# Mutating a nanobody against pyrimidine/purine nucleoside phosphorylase

The target was pyrimidine/purine nucleoside phosphorylase from Rhodocyclales.

Target sequence: MTEKTLIEGVSVAKEANVYFGGKCVSHNLTLADGTRKSVGVVLPATLTFTTASPEVMEIVAGACSVRMGGDAEWRSFEAGQTFKVAGSSSFDIQVVGSPMHYVCHFG

Starting nanobody, numbered sequentially: QVQLQESGGGLVQAGGSLRLSCAVSGIDFSILNMYWYRQAPGKQRELVAIILKGGDTKYADSAKGRFTISRDNTKNTVYLQMDNLKPEDTAVYYCNAEEGRDAYWGQGTQVTVSS

The predicted pose of the binder on its target:
């Protein structure tokens, strides 16, 4: 059986998204069926993201802690886990030690 | 806050044309990648056309040769010119704006193509 560590058959935007002085960098992808995703890295930092549309964040490597807007408590995630964020919302993300790698699924 | 407003939909006979517009406010339009999608009843939403902030375009196979996406940064508006319309083009058409990791959707405009 083949491990699913690859996203195949995509168009990749050559210009990266660079946030927080380089602490988060990602590239947008468009799949053949028009589905959009991004792949990215968060370096050790504590960052606040806002969302327009709902997102599903898939952790591919490394780990992070996440606190949704309005919540008091952090939740931990590691490779193989996902978390969802509502549209028109925010979340804090904390990465410690090693970079965290992710896939963002839109909509 | 970011708002996308589609217009220009309606009822048209097969072979006819329509021009859809999507006006964008609340964000710098010049940095957005703009998309048109459509969704027919009982079907999955599908990509129709893309126009990137740099002007590059891409079309779904179903749209090539008949539809043209364009943008006017002075009016903060993206357009979809649809020519030689067919009944299978009947759907709700949605515009979508992409800025980095953020995406914004309009509410859609109905296009109905009668035979």
């Amino acid at each position: 059986m083949t491990e699913k560590t690859l996203i195949e058959g995509v168009s990749v935007a050559k210009e990266a998204n660079v946030y927080f002085g380089g602490k988060c960098v990602s590239h947008n992808l468009t799949l053949a069926d028009g589905t959009r995703k991004s792949v990215g890295v968060v370096l050790p930092a504590t960052l606040t993201f806002t969302t327009a549309s709902p997102e599903v964040m898939e952790i591919v490597a490394g780990a992070c802690s996440v606190r949704m807007g309005g919540d008091a408590e952090w939740r931990s995630f590691e490779a193989g886990q996902t978390f969802k964020v509502a549209g028109s919302s925010s979340f804090d993300i904390q990465v410690v030690g090693s970079p965290m790698h992710y896939v963002c699924h839109f909509g | 806050q970011v708002q996308l407003q589609e217009s220009g939909g309606g009822l048209v006979q097969a072979g006819g044309s329509l021009r859809l517009s999507c006006a964008v406010s609340g964000i710098d339009f010049s940095i957005l990648n703009m998309y048109w999608y459509r969704q027919a009843p009982g079907k999955q939403r599908e990509l129709v056309a893309i126009i990137l902030k740099g002007g590059d375009t891409k079309y779904a196979d179903s749209a090539k040769g008949r539809f043209t996406i364009s943008r006017d940064n002075t009016k903060n508006t993206v357009y979809l010119q649809m020519d030689n319309l067919k009944p299978e083009d009947t759907a709700v058409y949605y515009c979508n704006a992409e800025e980095g990791r953020d995406a914004y959707w309009g509410q859609g405009t109905q296009v109905t193509v009668s035979s």

All structures, and every gain or loss of binding described here, were computed rather than measured.

## 1. Ile50→Gln, Glu99→Met

In the nanobody, Ile50 of CDR2 only grazed target Thr30, and Glu99 of CDR3 had no consistent partner. The variant was far less likely to bind, by the model, and could not be placed reliably on the target. Such sparse contacts did not explain the loss.

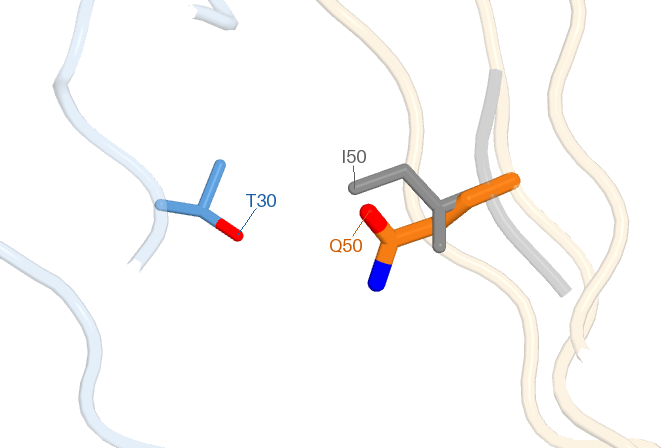
Ile50→Gln beside target Thr30, with the old side chain gray, the new one orange and the target's residues blue. In every panel, a dashed line is a polar contact in that particular model; a bond that most other predictions lack is treated as absent in the text.

## 2. Gly54→Tyr, Glu99→Arg, Asp102→Leu

Gly54 in CDR2 and Glu99 made no lasting contact, while Asp102 in CDR3 lay near the like-charged target Glu55. Predicted binding was improved, and this variant became the parent.

Tyr54 hydrogen-bonded to target Glu15, Leu102 rested against target Thr51 and Ala52, and Arg99 found no partner. Trading repulsion for packing plausibly helped, though the mutations were not tested separately.

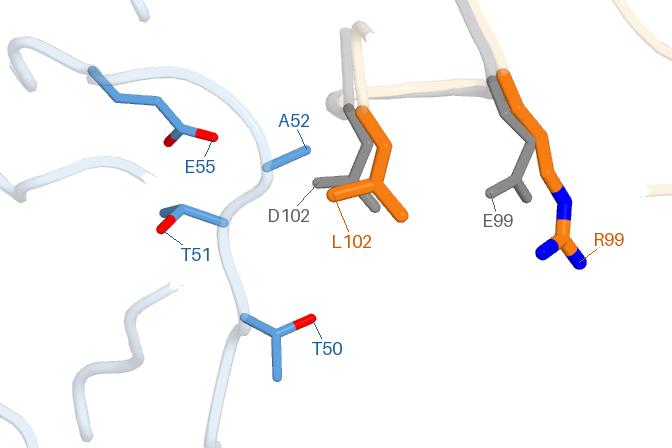
Asp102→Leu and Glu99→Arg, with target Thr51, Ala52 and Glu55.

## 3. Gly100→Leu, Leu102→Gln, Ala103→Tyr

The backbones of CDR3 residues Gly100 and Ala103 hydrogen-bonded to target Asn28 and Ser53, respectively, and Leu102 covered target Thr51 and Ala52. The combination was computed to be strongly unfavorable. No dependable complex emerged, perhaps because two bulkier side chains crowded the loop while glutamine weakened its nonpolar contact.

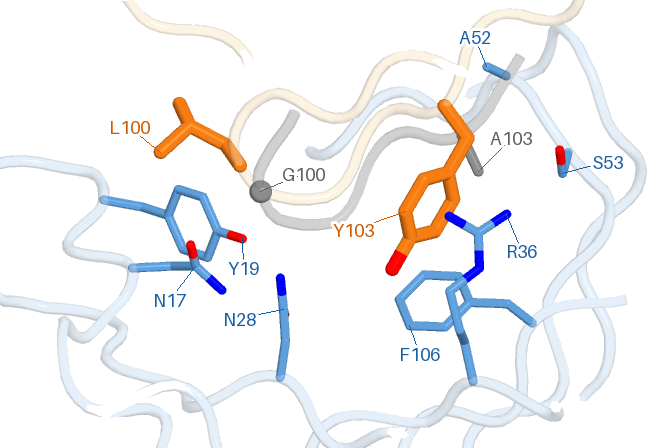
Ala103→Tyr and Gly100→Leu, with target Tyr19, Asn28, Ser53 and Phe106.

## 4. Gly100→Ser, Arg101→Lys

Gly100 bonded to target Asn28. Its neighbor Arg101 lay against target Tyr19 and Phe49, formed a salt bridge with Glu55, and hydrogen-bonded to the Thr50 backbone and, through its own backbone, to Tyr19. This variant was predicted to bind much more weakly, and its position was uncertain. Lysine keeps the charge but lacks the flat guanidinium group, which may suit this partly aromatic site.

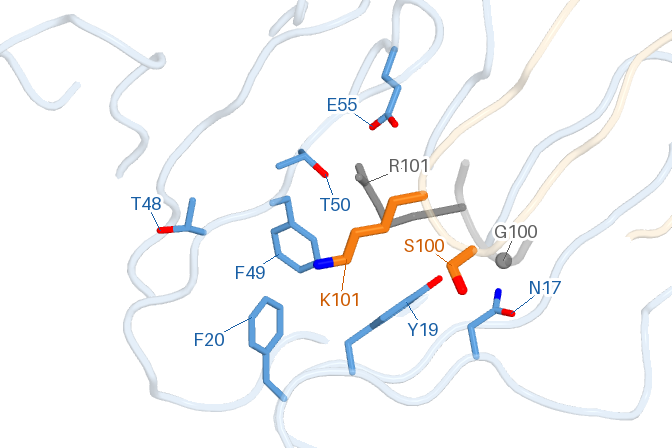
Arg101→Lys and Gly100→Ser laid onto the parent's pose, with target Tyr19, Phe49, Thr50 and Glu55.

## 5. Lys53→Asn, Arg101→Phe

Both original residues formed salt bridges, Lys53 of CDR2 with target Glu15 and Arg101 with target Glu55. Predicted binding was sharply reduced, with no convincing arrangement of the pair. Removing two positive charges opposite acidic residues was a likely cause.

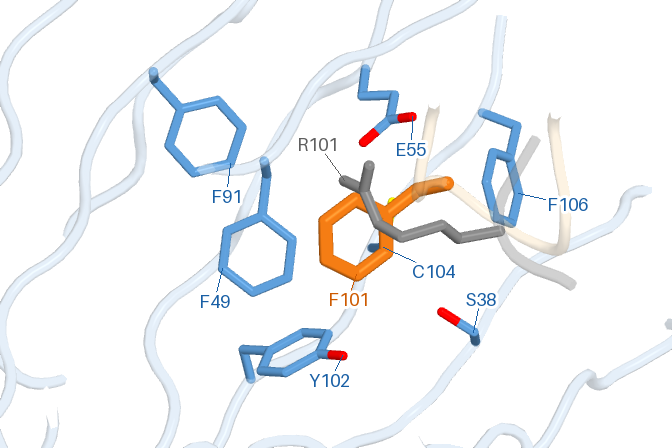
Arg101→Phe, with target Phe49, Glu55, Phe91 and Phe106.

## 6. Lys58→Asn, Ala103→Ile

Lys58 in CDR2 hydrogen-bonded to target Ser11, and Ala103 held target Ser53 through its backbone. The variant was superior by the score and replaced the parent.

Asn58 lost the contact, but Ile103 packed against target Arg36 and Phe106 and added a bond between its backbone and that of Ser53. The larger aliphatic side chain probably filled space that alanine had left open.

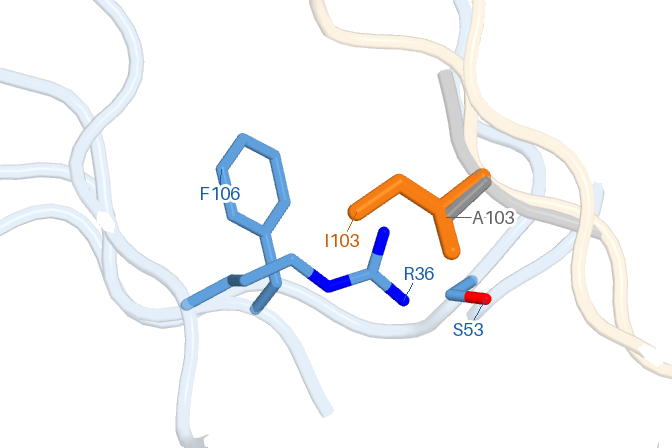
Ala103→Ile, with target Arg36, Ser53 and Phe106.

## 7. Asn58→Lys, Gly100→Thr, Ile103→Leu

Asn58 had no regular partner, Gly100 offered target Asn28 only a backbone bond, and Ile103 touched target Arg36, Phe106 and Ser53. The model rated this variant more likely to bind, and all three mutations were carried forward.

The restored Lys58 regained target Ser11, and Leu103 preserved isoleucine's contacts. Thr100 kept the backbone bond while adding packing against target Asn17 and Tyr19. Framework Tyr37 also shifted its packing from target Arg36 to Gly34. The gain may have come from adding contacts without disturbing the backbone bonds.

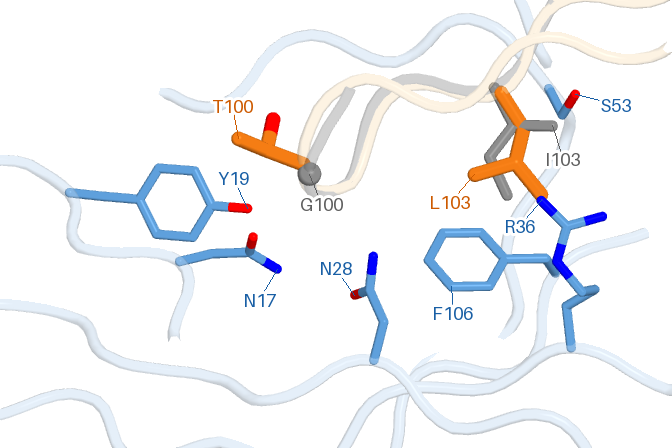
Ile103→Leu and Gly100→Thr, with target Asn17, Tyr19, Arg36 and Phe106.

## 8. Tyr54→Val, Thr100→Ala, Arg101→Asp

Tyr54 bonded to target Glu15, Thr100 met target Asn17 and Tyr19, and Arg101, by now also touching target Phe106, paired with Glu55. The result was far inferior by the score.

Ala100 retained threonine's contacts, but Val54 lost its partner. Asp101 still reached target Tyr19 and Phe106 but gave up Phe49, Thr50 and Glu55, and Leu103 lost a bond to target Ser53. Reversing the charge near Glu55 probably cost much of the difference.

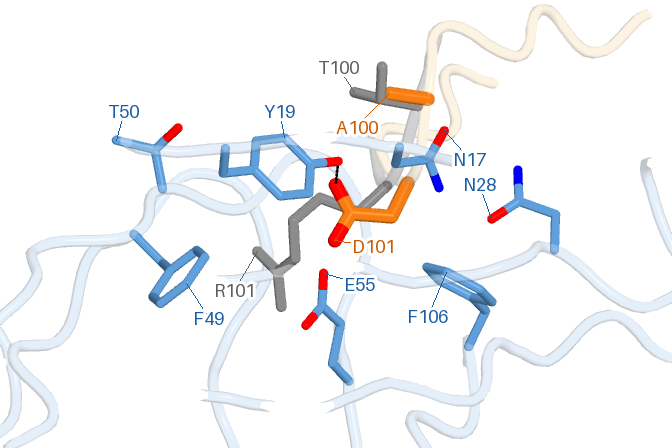
Arg101→Asp and Thr100→Ala, with target Tyr19, Phe49, Thr50 and Glu55.

## 9. Lys58→Arg, Leu102→Ile, Tyr104→Arg

Lys58 bonded to target Ser11, while Leu102 and Tyr104 in CDR3 both leaned on target Ala52. Much weaker binding was predicted, without a well-defined complex. Branching near the backbone at 102 and a charge in place of the ring at 104 may have spoiled the fit around that small methyl group.

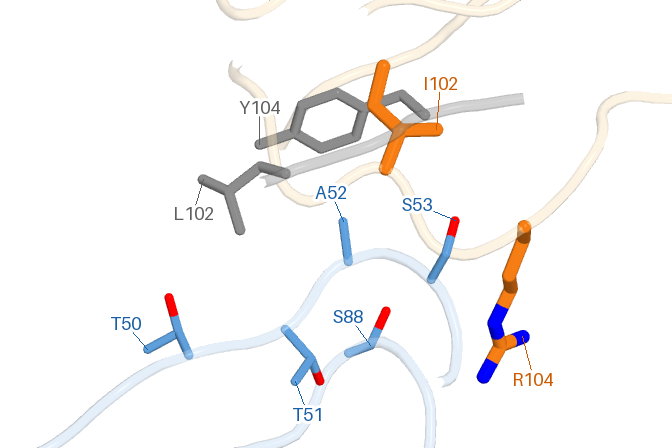
Leu102→Ile and Tyr104→Arg laid onto the parent's pose, with target Thr51, Ala52 and Ser53.

## 10. Lys53→Thr, Asn96→His, Leu103→Pro

Lys53 paired with target Glu15, Asn96 in CDR3 hydrogen-bonded to target Arg36, and the Leu103 backbone held target Ser53. These mutations were computed to be highly unfavorable, leaving the binding mode unresolved. Proline has no amide hydrogen and could have disrupted the backbone pairing, while threonine could not supply the salt bridge.

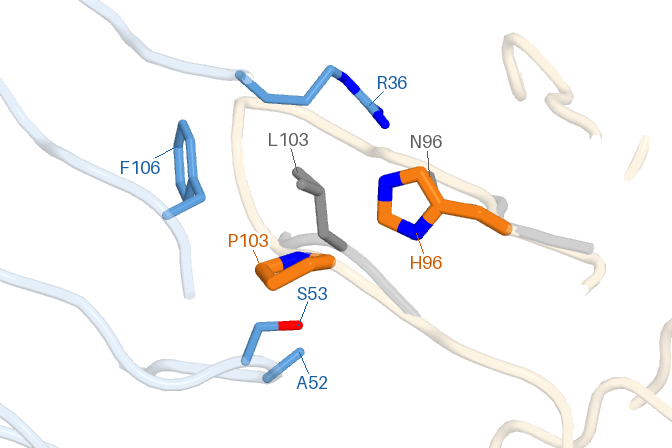
Leu103→Pro and Asn96→His laid onto the parent's pose, with target Arg36, Ser53 and Phe106.

## 11. Lys58→His, Asn96→Trp, Leu103→Tyr

Lys58 reached target Ser11, and Asn96 and Leu103 both contacted target Arg36. By the model, binding became far less likely. The nanobody had no reliable placement, possibly because two large rings would not fit around the same arginine.

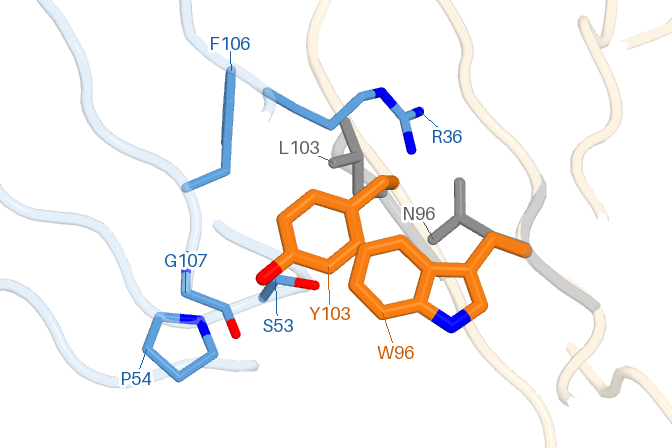
Leu103→Tyr and Asn96→Trp laid onto the parent's pose, with target Arg36, Ser53 and Phe106.

## 12. Thr100→Gly, Leu102→Asp, Leu103→Phe

Thr100 packed against target Asn17 and Tyr19, Leu102 against target Thr51 and Ala52, and Leu103 against target Arg36 and Phe106. Predicted binding was reduced, though less severely than in the preceding variant.

Gly100 kept only its backbone bond, and Asp102 lost target Thr51. Phe103 maintained the packing but no longer bonded to target Ser53, suggesting that the ring displaced the backbone. Renewed packing of nanobody Tyr37 against target Arg36 did not compensate.

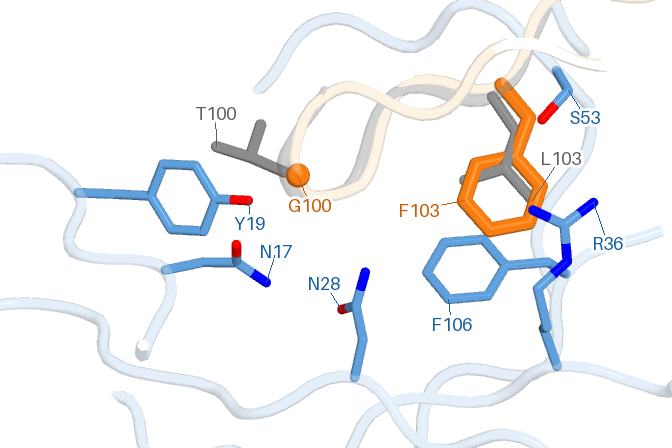
Leu103→Phe and Thr100→Gly, with target Asn17, Tyr19, Ser53 and Phe106.

## 13. Tyr35→Gln, Glu98→Thr, Thr100→Asn

Tyr35 in CDR1 lay against target Arg36, and Glu98 in CDR3 formed a salt bridge with it. Glu98 and the Thr100 backbone also bonded to target Asn28. By the score, the variant was greatly inferior, and its docking was uncertain. Depriving Arg36 of both an aromatic neighbor and a countercharge was a plausible reason.

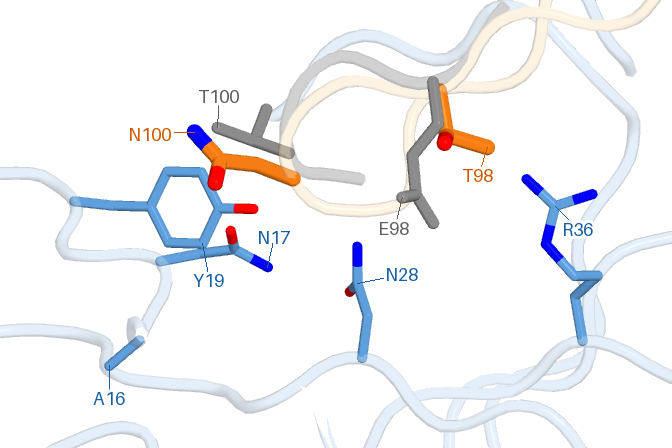
Thr100→Asn and Glu98→Thr laid onto the parent's pose, with target Asn17, Tyr19, Asn28 and Arg36.

## 14. Tyr35→Phe, Tyr54→Leu, Asn96→Trp

Tyr35 and Asn96 engaged target Arg36, and Tyr54 bonded to target Glu15. This nanobody was predicted to bind far more weakly.

Phe35 still touched the arginine, but Leu54 and Trp96 made no lasting contacts. Nanobody Tyr37 and Leu103 also lost their hold on Arg36, and Leu103 lost a bond to target Ser53. The bulky tryptophan may have unsettled this whole cluster.

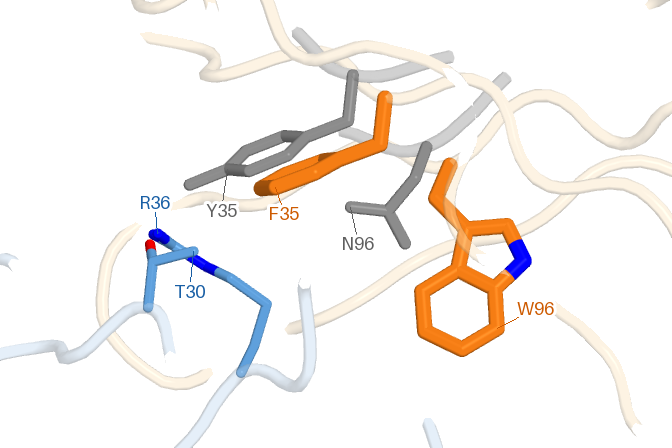
Tyr35→Phe and Asn96→Trp, with target Thr30 and Arg36.

## 15. Asn96→Tyr, Leu103→Tyr

Asn96 hydrogen-bonded to target Arg36, while Leu103 sat against that residue and target Phe106. The pair was computed to be very unfavorable and gave no trustworthy complex. Crowding around the arginine again seemed likely, though neither tyrosine could be blamed alone.

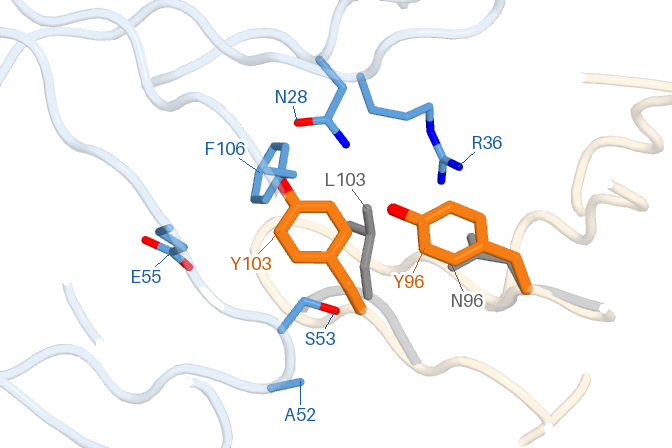
Leu103→Tyr and Asn96→Tyr laid onto the parent's pose, with target Asn28, Arg36 and Phe106.

## 16. Tyr35→Glu, Tyr54→Arg, Leu102→Tyr

Tyr35 contacted target Arg36, Tyr54 target Glu15, and Leu102 target Thr51 and Ala52. Predicted binding fell steeply, and the orientation was poorly defined. Both new charges complemented nearby target residues on paper, so altered shape and packing may have outweighed any attraction.

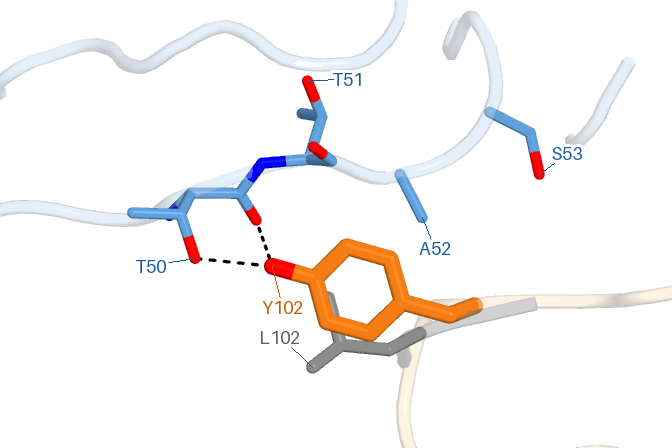
Leu102→Tyr, with target Thr50, Thr51, Ala52 and Ser53.

## 17. Tyr54→Asp, Thr100→Pro, Leu103→Val

Tyr54 bonded to target Glu15, and the backbones of Thr100 and Leu103 to target Asn28 and Ser53. The model found the variant much less likely to bind and did not settle on a complex. Aspartate may have repelled Glu15, and proline may have distorted the loop beside Asn28.

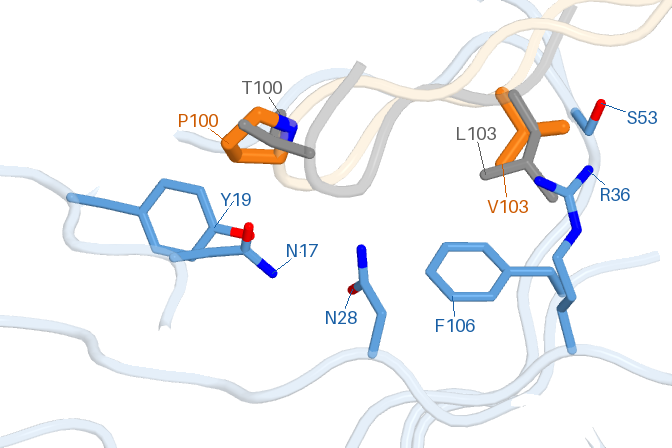
Leu103→Val and Thr100→Pro, with target Tyr19, Asn28, Arg36 and Ser53.

## 18. Glu98→Arg, Arg101→Ser, Leu102→Val

Glu98 and Arg101 formed salt bridges with target Arg36 and Glu55, and Leu102 touched target Thr51 and Ala52. The variant proved far inferior by the score, with no secure placement. It probably suffered from losing both CDR3 salt bridges and setting a positive charge opposite Arg36.

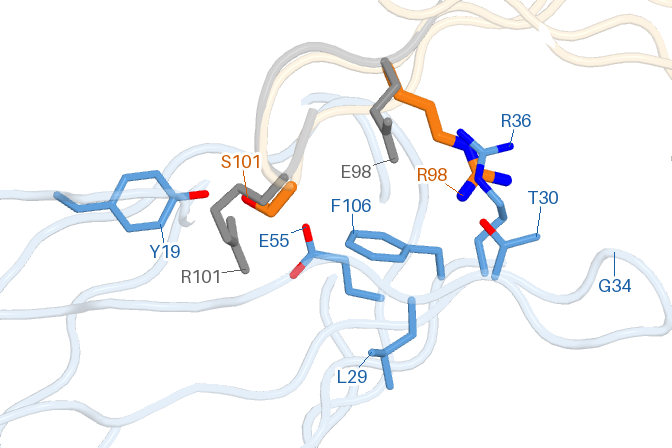
Arg101→Ser and Glu98→Arg laid onto the parent's pose, with target Tyr19, Arg36 and Glu55.

## 19. Arg101→Lys, Leu102→Val, Leu103→Ile

Arg101 linked target Glu55 and the Thr50 backbone, while the leucines covered target Thr51, Ala52, Arg36 and Phe106. Predicted binding was greatly reduced.

Lys101 kept the salt bridge and aromatic contacts but lost target Thr50, and Val102 no longer reached target Thr51. Ile103 preserved its contacts, and nanobody Tyr35 and Tyr37 gained interactions with target Arg36. The losses at 101 and 102 suggested that reach and hydrogen-bonding geometry mattered beyond charge and hydrophobicity.

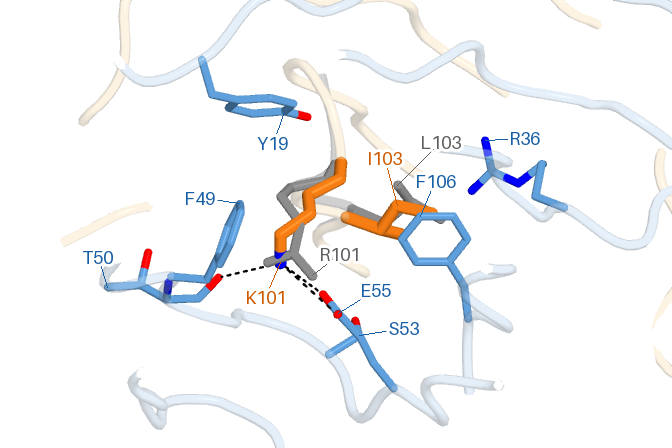
Arg101→Lys and Leu103→Ile, with target Arg36, Thr50, Glu55 and Phe106.

## What the predictions favor

Variant 7 was the best design and was predicted to bind far more tightly than the starting nanobody. It carried Gly54→Tyr, Glu99→Arg, Gly100→Thr, Asp102→Leu and Ala103→Leu, and its interface was modelled with confidence.

Final sequence: QVQLQESGGGLVQAGGSLRLSCAVSGIDFSILNMYWYRQAPGKQRELVAIILKYGDTKYADSAKGRFTISRDNTKNTVYLQMDNLKPEDTAVYYCNAERTRLLYWGQGTQVTVSS

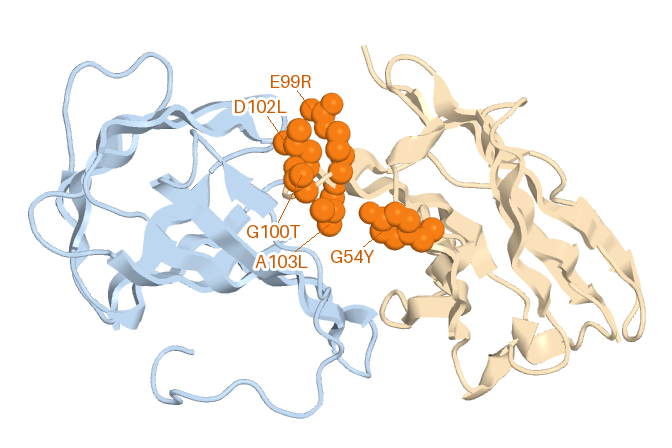
The final complex, with the target pale blue, the nanobody pale orange and side chains that differ from the start as orange spheres.

Because mutations always came in groups, preferences at single positions remained inferences. CDR3 carried most of the interface. The predictions favored arginine at 101, facing target Glu55, Thr50 and nearby aromatic rings, with compact threonine at 100 and leucine at 102. Position 103 suited leucine or isoleucine, which packed against target Arg36 and Phe106 while preserving the backbone pairing with Ser53.

Around target Arg36, the favored nanobody residues were tyrosines at 35 and 37, a small polar asparagine at 96 and an acid at 98. In CDR2, Lys53 and Tyr54 complemented target Glu15, whereas the bond from Lys58 appeared dispensable. The predictions argued against replacing Arg101, removing salt bridges, putting rings at 96 or 103, placing an acid at 101 or 102, or introducing proline where the CDR3 backbone bonded to the target.